Editing a nanobody against a SAV-6107-like HEPN domain protein

The target was the SAV-6107-like HEPN domain-containing protein from Longimicrobium, possibly just one domain of it.

Target sequence: MNERINALIQMGRLVAHEAPDEEIAGVWENAVEAWTDASLTIRSANRRLTSAYDAGRIAVLAVVRAANLRVRAQNHHEVTLATAGLLAGGELQGMLQEFQALRLERVQIEYGWRTRASAADVERATAAVGGIMKLAAGWISTRRPLVVLVRLP

Starting nanobody, numbered sequentially along the chain rather than by an antibody scheme: QVQLQESGGGLVQAGGSLRLSCAASRSDVRFSVANWYRQPPGMQRELVATIDFVDLIIYADSVKGRFTISRDRARNTVYLQMNSLKPEDTGVYYCNADLFWRGTYKVYEYWGQGTQVTVSS

Backbone model:
């Protein structure tokens, strides 16, 4: 187990959690639901963007859960991304770093009293999240081959 | 080819301070995870502090409250501010990092060559 993951467990920010296959599949299904919501063109760009970020976050949570870990921290999102990056490494770690950068850029744009997502913002977010979800599904399927993951549309 | 360049080590009296730096030699990489390790004389290398791409920071118990890890994204540099130094902090300090290559999303691990820190009583 990675030294950083061990440290997070010692600090109580991660805990061991024996996750049944159906629990992991359920978390994944929630990610696909959010992904589907991001595709609904009748919704505002702001709501589509929020749904895309939710899809990415929940998909990454499924990765952490597939490793029999649960996040217990105030900065849940950051610990989830960091943990999934350490577990999977490689391209997924890099894509998660880019995903966090896109999230932070969006917060900087919204520092004023009004915010409007553009169609380009939604496209960038969904492209990044789509890639993350494909890699996450592959990682989960390799580690937990009996988990049945709902396919991305 | 990228190198991690450590600097800031030296000899200091107990109670003193030092600031270590670790710089990545290329502008097209970023720190994904940065670690400071130390190897005391005759002992095994141990983790001192770590910071990642979400700025989650972890310290060894022995240095909490005395050491501060930080980063400067513009300079591609990670720092270790070491205050209230003790003779027990003596050792070779190594920068270790996962560096993120922006063009390919690839992440690779690198080690610095180490910098000596000596704390006299």
């Amino acid at each position: 187990m990675n030294e950083r993951i061990n440290a997070l467990i010692q600090m109580g920010r991660l805990v061991a959690h024996e996750a049944p296959d159906e629990e992991i599949a359920g978390v994944w299904e929630n990610a696909v639901e959010a992904w589907t919501d991001a595709s609904l063109t009748i919704r505002s760009a702001n709501r589509r963007l929020t749904s895309a970020y939710d899809a990415g976050r929940i998909a990454v949570l499924a990765v952490v859960r597939a490793a029999n870990l649960r996040v217990r921290a105030q900065n849940h999102h950051e610990v989830t991304l960091a943990t999934a990056g350490l577990l999977a490494g490689g391209e997924l770690q890099g894509m998660l770093q880019e995903f966090q950068a896109l999230r932070l850029e969006r917060v900087q744009i919204e520092y004023g009293w009004r915010t409007r997502a553009s169609a380009a913002d939604v496209e960038r977010a969904t492209a990044a999240v789509g890639g993350i979800m494909k890699l996450a599904a592959g990682w989960i399927s390799t580690r937990r081959p009996l988990v049945v993951l709902v396919r991305l549309p | 080819q990228v190198q991690l360049q450590e600097s800031g080590g030296g000899l200091v009296q107990a109670g003193g301070s030092l600031r270590l730096s670790c710089a990545a030699s290329r502008s097209d990489v970023r720190f994904s995870v940065a670690n400071w390790y130390r190897q005391p004389p005759g002992m095994q290398r141990e983790l001192v502090a770590t910071i990642d791409f979400v700025d989650l920071i972890i310290y060894a118990d022995s240095v909490k409250g005395r050491f501060t890890i930080s980063r400067d994204r513009a300079r591609n540099t990670v720092y270790l501010q070491m205050n209230s130094l003790k003779p027990e902090d003596t050792g070779v300090y190594y920068c270790n990092a996962d560096l993120f290559w922006r063009g390919t999303y690839k992440v690779y691990e690198y080690w610095g060559q180490g910098t000596q820190v000596t704390v006299s009583s």

Every structure and binding outcome here was predicted by computation, and none was measured.

Round 1 made the edit Ile58→Gln in CDR2 of the starting nanobody, the first template. The isoleucine had rested against Ala7, Leu8 and Met11 of the target. The variant ranked worse, and the template was unchanged. Gln58 could not be placed with confidence, so its contacts are unknown. A polar amide is probably a poor match for this nonpolar patch.

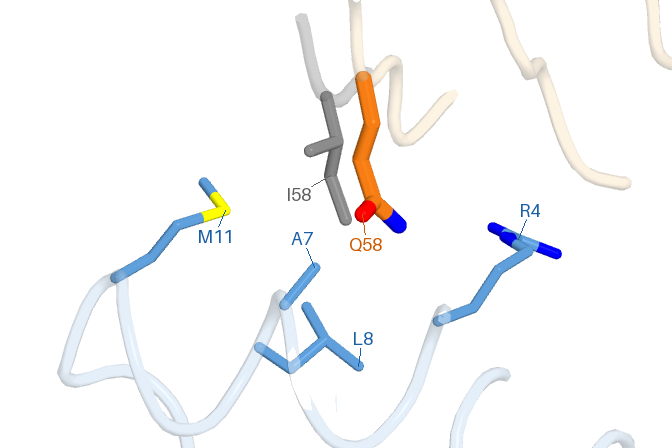
Ile58→Gln beside target Arg4, Ala7, Leu8 and Met11, with the old side chain in gray, the new one in orange and target residues in blue. Here and below, any dashes link polar atoms that lie close in one sampled model; the text goes by what most predictions agree on, which may be fewer bonds.

Round 2 tried Asp52→Thr, also in CDR2, where the aspartate lay against the target's Arg4 and formed a salt bridge with it. This design was superior by the score and became the template. Thr52 gave up the salt bridge and packed on target Ala82. The binder's Val33 picked up target Leu86, and its Leu47 reached target Glu3 and Arg4, while contacts with target Ala7, Gly94 and Gln100 thinned. A small, uncharged side chain may let the loop settle against the helix carrying Ala82, which seems to have been worth more than the charge pair.

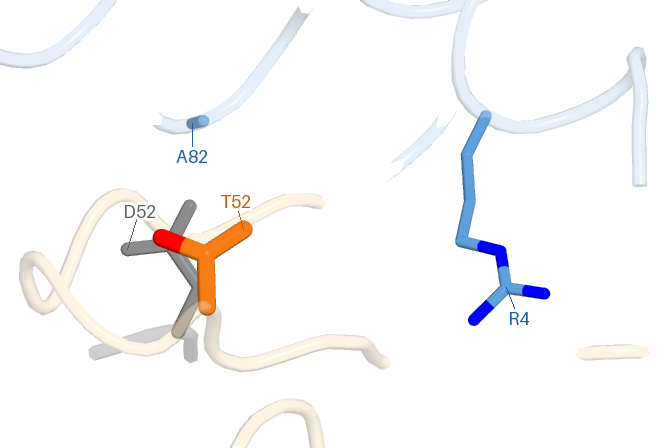
Asp52→Thr with target Arg4 and Ala82.

In round 3 the edit was Lys106→Gly in CDR3, removing a side chain that leaned on target Glu91. The ranking was about the same, and the template kept its lysine. Gly106 had no lasting contact with the target. The binder's Phe100 regained target Gly94, while its Leu47 lost target Arg4. In this template the lysine's contact apparently added little, or its loss was offset.

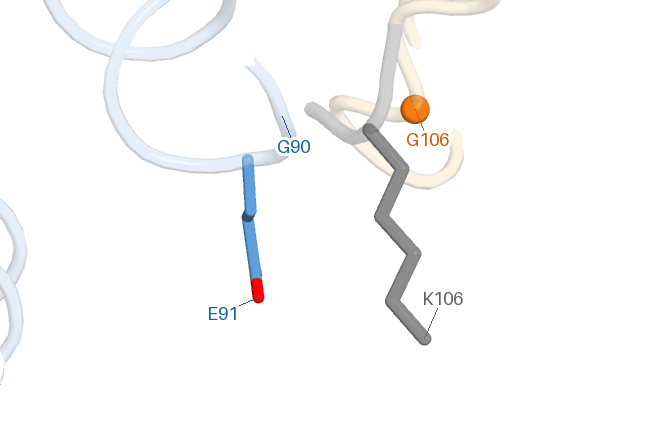
Lys106→Gly with target Gly90 and Glu91.

Round 4 introduced Asp98→Leu in CDR3. The binder's aspartate had been hydrogen-bonded to the target's Gln93. The result was a far poorer predicted binder and was set aside. Leu98 found no stable partner on the target, and the binder's Val33 left target Leu86. New hydrogen bonds from the binder's Tyr37 and Thr50 to target Arg4 did not make up the difference. Leucine's side chain cannot accept a hydrogen bond, so the likely cost was the lost link to Gln93.

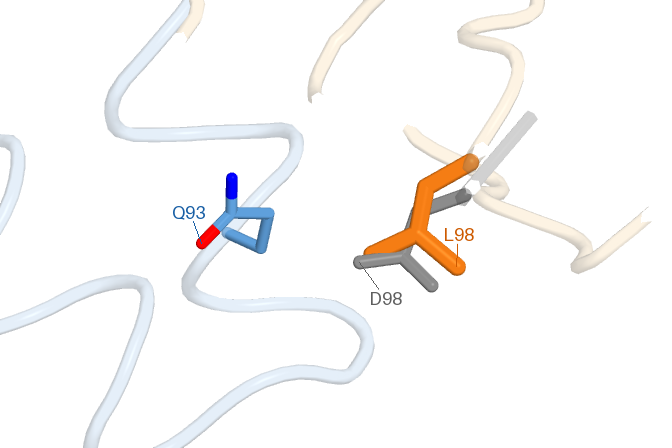
Asp98→Leu with target Gln93.

Round 5 turned to Tyr105→Asn in CDR3, where the tyrosine spread over Glu91, Gly94, Met95 and Glu98 of the target. The design was inferior by the score, so the template stood. Asn105 touched only Met95. It probably gave up too much of this helical surface, including the contact with Glu98, without forming a hydrogen bond in return.

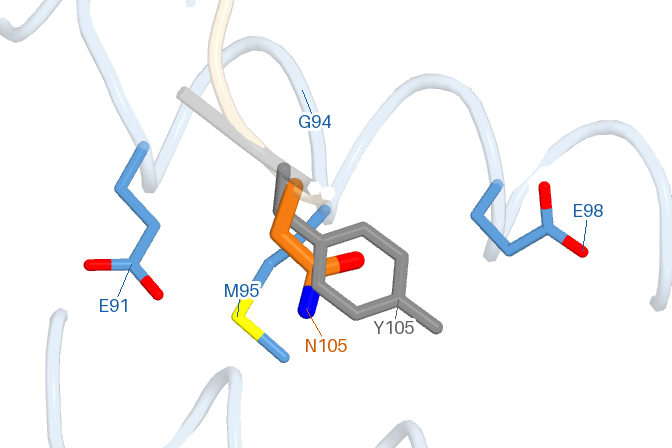
Tyr105→Asn with target Glu91, Gly94, Met95 and Glu98.

Round 6 tested Tyr105→Met, replacing the same ring over target Glu91, Gly94, Met95 and Glu98. It ranked better and was carried forward as the template. Met105 lay against both Met95 and Glu98. The binder's Ile58 gained target Ala7 and Met11 and its Lys106 gained target Gly90, though Leu47 slipped off target Arg4. The aromatic ring was evidently dispensable. A flexible side chain that still reached Glu98 may have let the rest of the nanobody sit more closely.

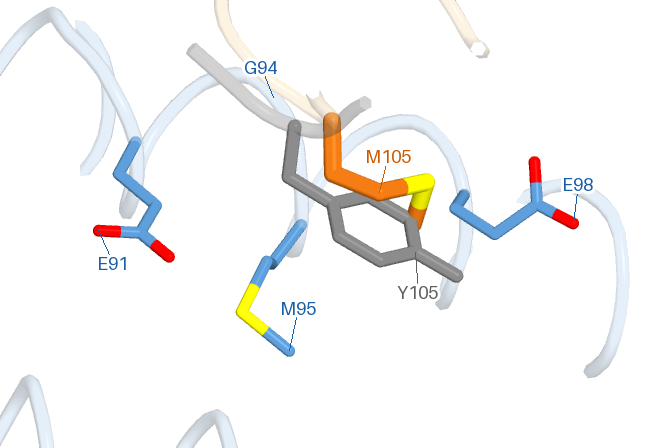
Tyr105→Met with target Glu91, Gly94, Met95 and Glu98.

Round 7 repeated Lys106→Gly on the new template, in which the lysine touched both Gly90 and Glu91 of the target. The edit gave a poorer predicted binder and was not kept. Gly106 only grazed Glu91. The neighboring binder residue, Val107, lost its backbone hydrogen bond to target Gly90, and Ile58 lost target Met11. Glycine may have loosened a stretch of CDR3 that was now paired with the target's loop. An edit that had been neutral in round 3 thus carried a cost once its surroundings changed.

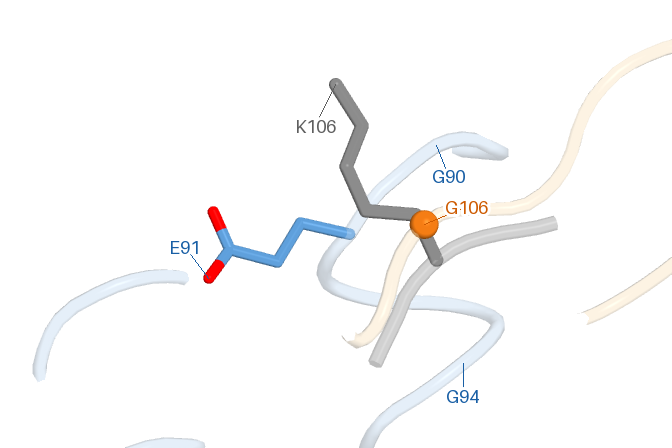
Lys106→Gly with target Gly90, Glu91 and Gly94.

The edit in round 8 was Val54→Ala in CDR2. The valine had been in contact with target Glu78, Leu81 and Gln100. This variant ranked far worse and was dropped. Ala54 retained only Glu78. Nearby, the binder's Phe53 traded target Gln93 for Gln100 and Leu56 reached target Ala82, while more distant contacts with target Ala7 and Gly90 disappeared. Valine's branched side chain probably filled a space beside Leu81 that a lone methyl group could not.

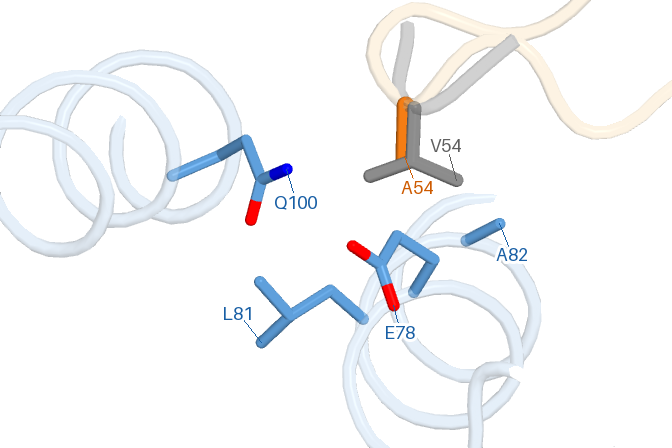
Val54→Ala with target Glu78, Leu81, Ala82 and Gln100.

Round 9 made Phe31→Gly in CDR1, at a residue whose link to the target was a backbone hydrogen bond to Gln97. The variant was inferior by the score, and Phe31 stayed. Gly31 made the same hydrogen bond, so the contacts do not explain the result. The ring may support the shape of CDR1, or glycine may make the loop too flexible.

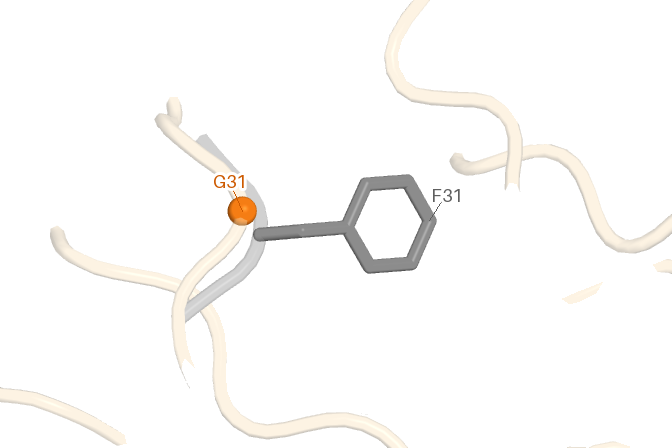
Phe31→Gly, with no target residue near enough to be drawn.

Round 10 examined Val107→His in CDR3. The valine packed against target Gly90 and Gln93, and its backbone was hydrogen-bonded to that of Gly90. The design was a far poorer predicted binder, leaving the template as it was. His107 touched target Gly90, Gln93 and Gly94, with hydrogen bonds to Gln93 and the Gly94 backbone, but the backbone pairing with Gly90 was gone. In CDR2, Phe53 lost target Ala82 and Ile58 lost target Ala7 and Met11. The larger ring seems to have gained its local contacts by shifting the nanobody away from others.

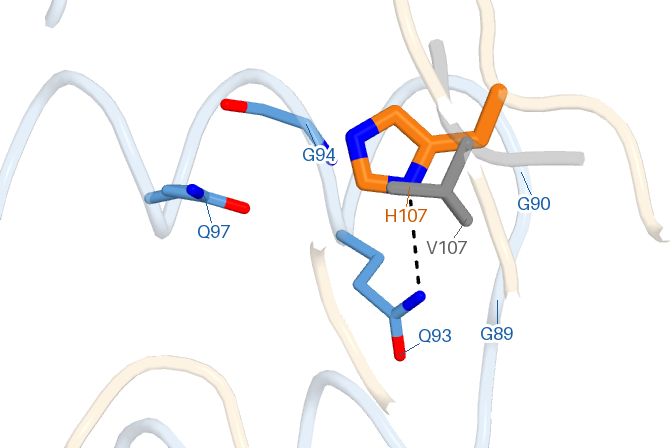
Val107→His with target Gly89, Gly90, Gln93, Gly94 and Gln97.

Round 11 tried Val107→Ala, again starting from the valine set against target Gly90 and Gln93. It ranked far worse and was discarded. Ala107 scarcely reached either residue and lacked the backbone bond to Gly90, and the binder's Ile58 came away from target Arg4 and Ala7. With both a larger and a smaller side chain losing that bond, valine's size and branching probably help hold this backbone against the target.

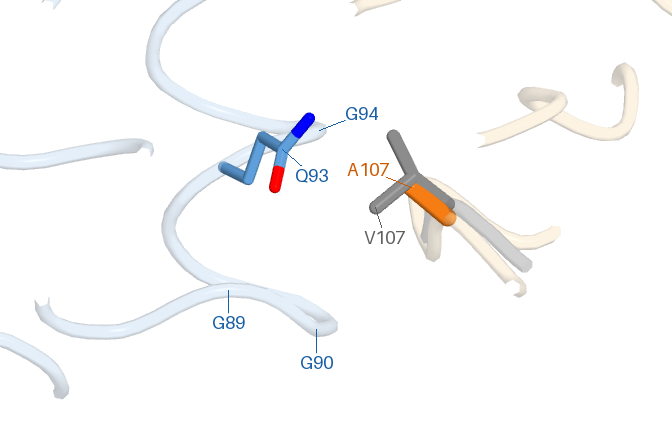
Val107→Ala with target Gly89, Gly90, Gln93 and Gly94.

In round 12, Phe100→His changed a CDR3 ring that lay on target Gly94 and Gln97. The two designs were roughly level by the score, and the template was retained. His100 kept Gly94 but not Gln97, and the binder's Ile58 lost target Ala7. Neither a strongly hydrophobic ring nor its contact with Gln97 appeared to matter much here.

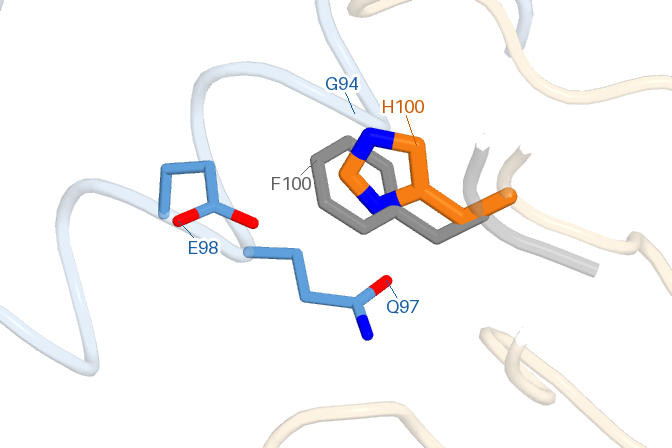
Phe100→His with target Gly94, Gln97 and Glu98.

Round 13 made Ser32→Asn in CDR1, where the serine was hydrogen-bonded to target Gln93 and Gln97. The variant was far inferior by the score and was not adopted. Asn32 bonded to the same glutamines and also pressed against them, and the binder's Asn35 gained target Arg4. However, the binder's Phe31 lost its backbone bond to target Gln97, Val33 lost target Leu86 and Leu47 lost target Glu3. The extra bulk probably pushed CDR1 outward from a spot that fits serine closely.

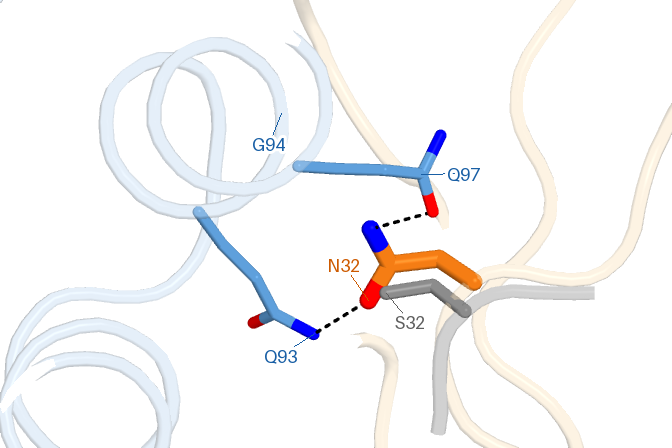
Ser32→Asn with target Gln93, Gly94 and Gln97.

Round 14 tested Phe100→Lys, replacing the ring that rested on target Gly94 and Gln97. This was a better predicted binder, and it became the template. Lys100 stayed on Gly94 and extended to the target's Glu98, forming a salt bridge. The binder's Phe53 gained target Gly85, while Ile58 lost target Ala7. Histidine had likewise given up Gln97 and kept Gly94 with no change in rank, so the added charge pair is the likeliest source of the gain.

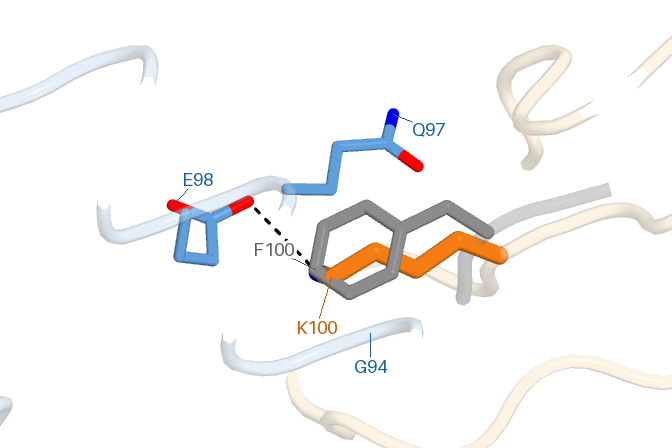
Phe100→Lys with target Gly94, Gln97 and Glu98.

Round 15 made the edit Met105→Ser. In this template the methionine touched target Gly94, Met95 and Glu98, and had a backbone-to-backbone hydrogen bond with Gly94. The design ranked about the same, so Met105 remained. Ser105 preserved the backbone bond and the Met95 contact, and formed a hydrogen bond to Glu98, which may have compensated for its smaller surface. Tyrosine, methionine and serine all engaged Glu98, whereas asparagine did not, although serine was tested on a later template.

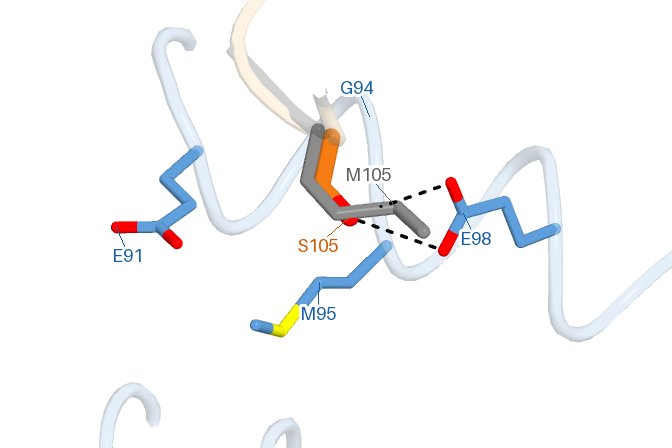
Met105→Ser with target Glu91, Gly94, Met95 and Glu98.

The best design overall was the template from round 14, carrying Asp52→Thr, Tyr105→Met and Phe100→Lys. It ranked far better than the starting nanobody, and its interface was predicted with confidence.

Final sequence: QVQLQESGGGLVQAGGSLRLSCAASRSDVRFSVANWYRQPPGMQRELVATITFVDLIIYADSVKGRFTISRDRARNTVYLQMNSLKPEDTGVYYCNADLKWRGTMKVYEYWGQGTQVTVSS

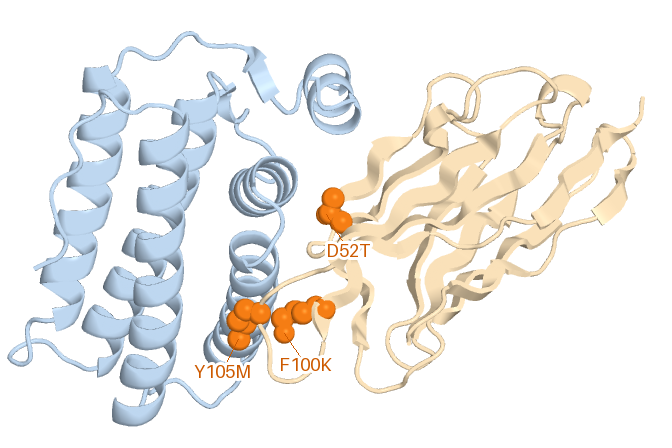
The whole final complex, with the target in pale blue, the nanobody in pale orange and the side chains that differ from the start as orange spheres.

Against this target, the predictions favor a CDR2 with uncharged, mostly hydrophobic side chains on the helical surface. The binder's Thr52 sits on target Ala82, Val54 fills the space by target Leu81, and Ile58 covers target Leu8 and Met11. Phe53 and Leu56 also pack on this face, though neither was edited. The target's Gln93 and Gln97 appear to want compact hydrogen-bonding partners, supplied by the binder's Ser32, Asp98 and Phe31 backbone.

In CDR3, the predictions favor a lysine at binder position 100 to pair with target Glu98. Position 105 can be nonpolar or polar, apparently provided it engages target Met95 and Glu98. The binder's Lys106 and Val107 seem to secure the backbone pairing with target Gly90, with valine preferred to both a larger and a smaller residue.

The changes to avoid, by these predictions, are added bulk at binder position 32, alanine at 54, histidine or alanine at 107, leucine at 98, glutamine at 58, asparagine at 105, and glycine at 31 or, alongside Met105, at 106. Extra contacts at a single position were not favored when they came with the loss of backbone hydrogen bonds and of packing elsewhere.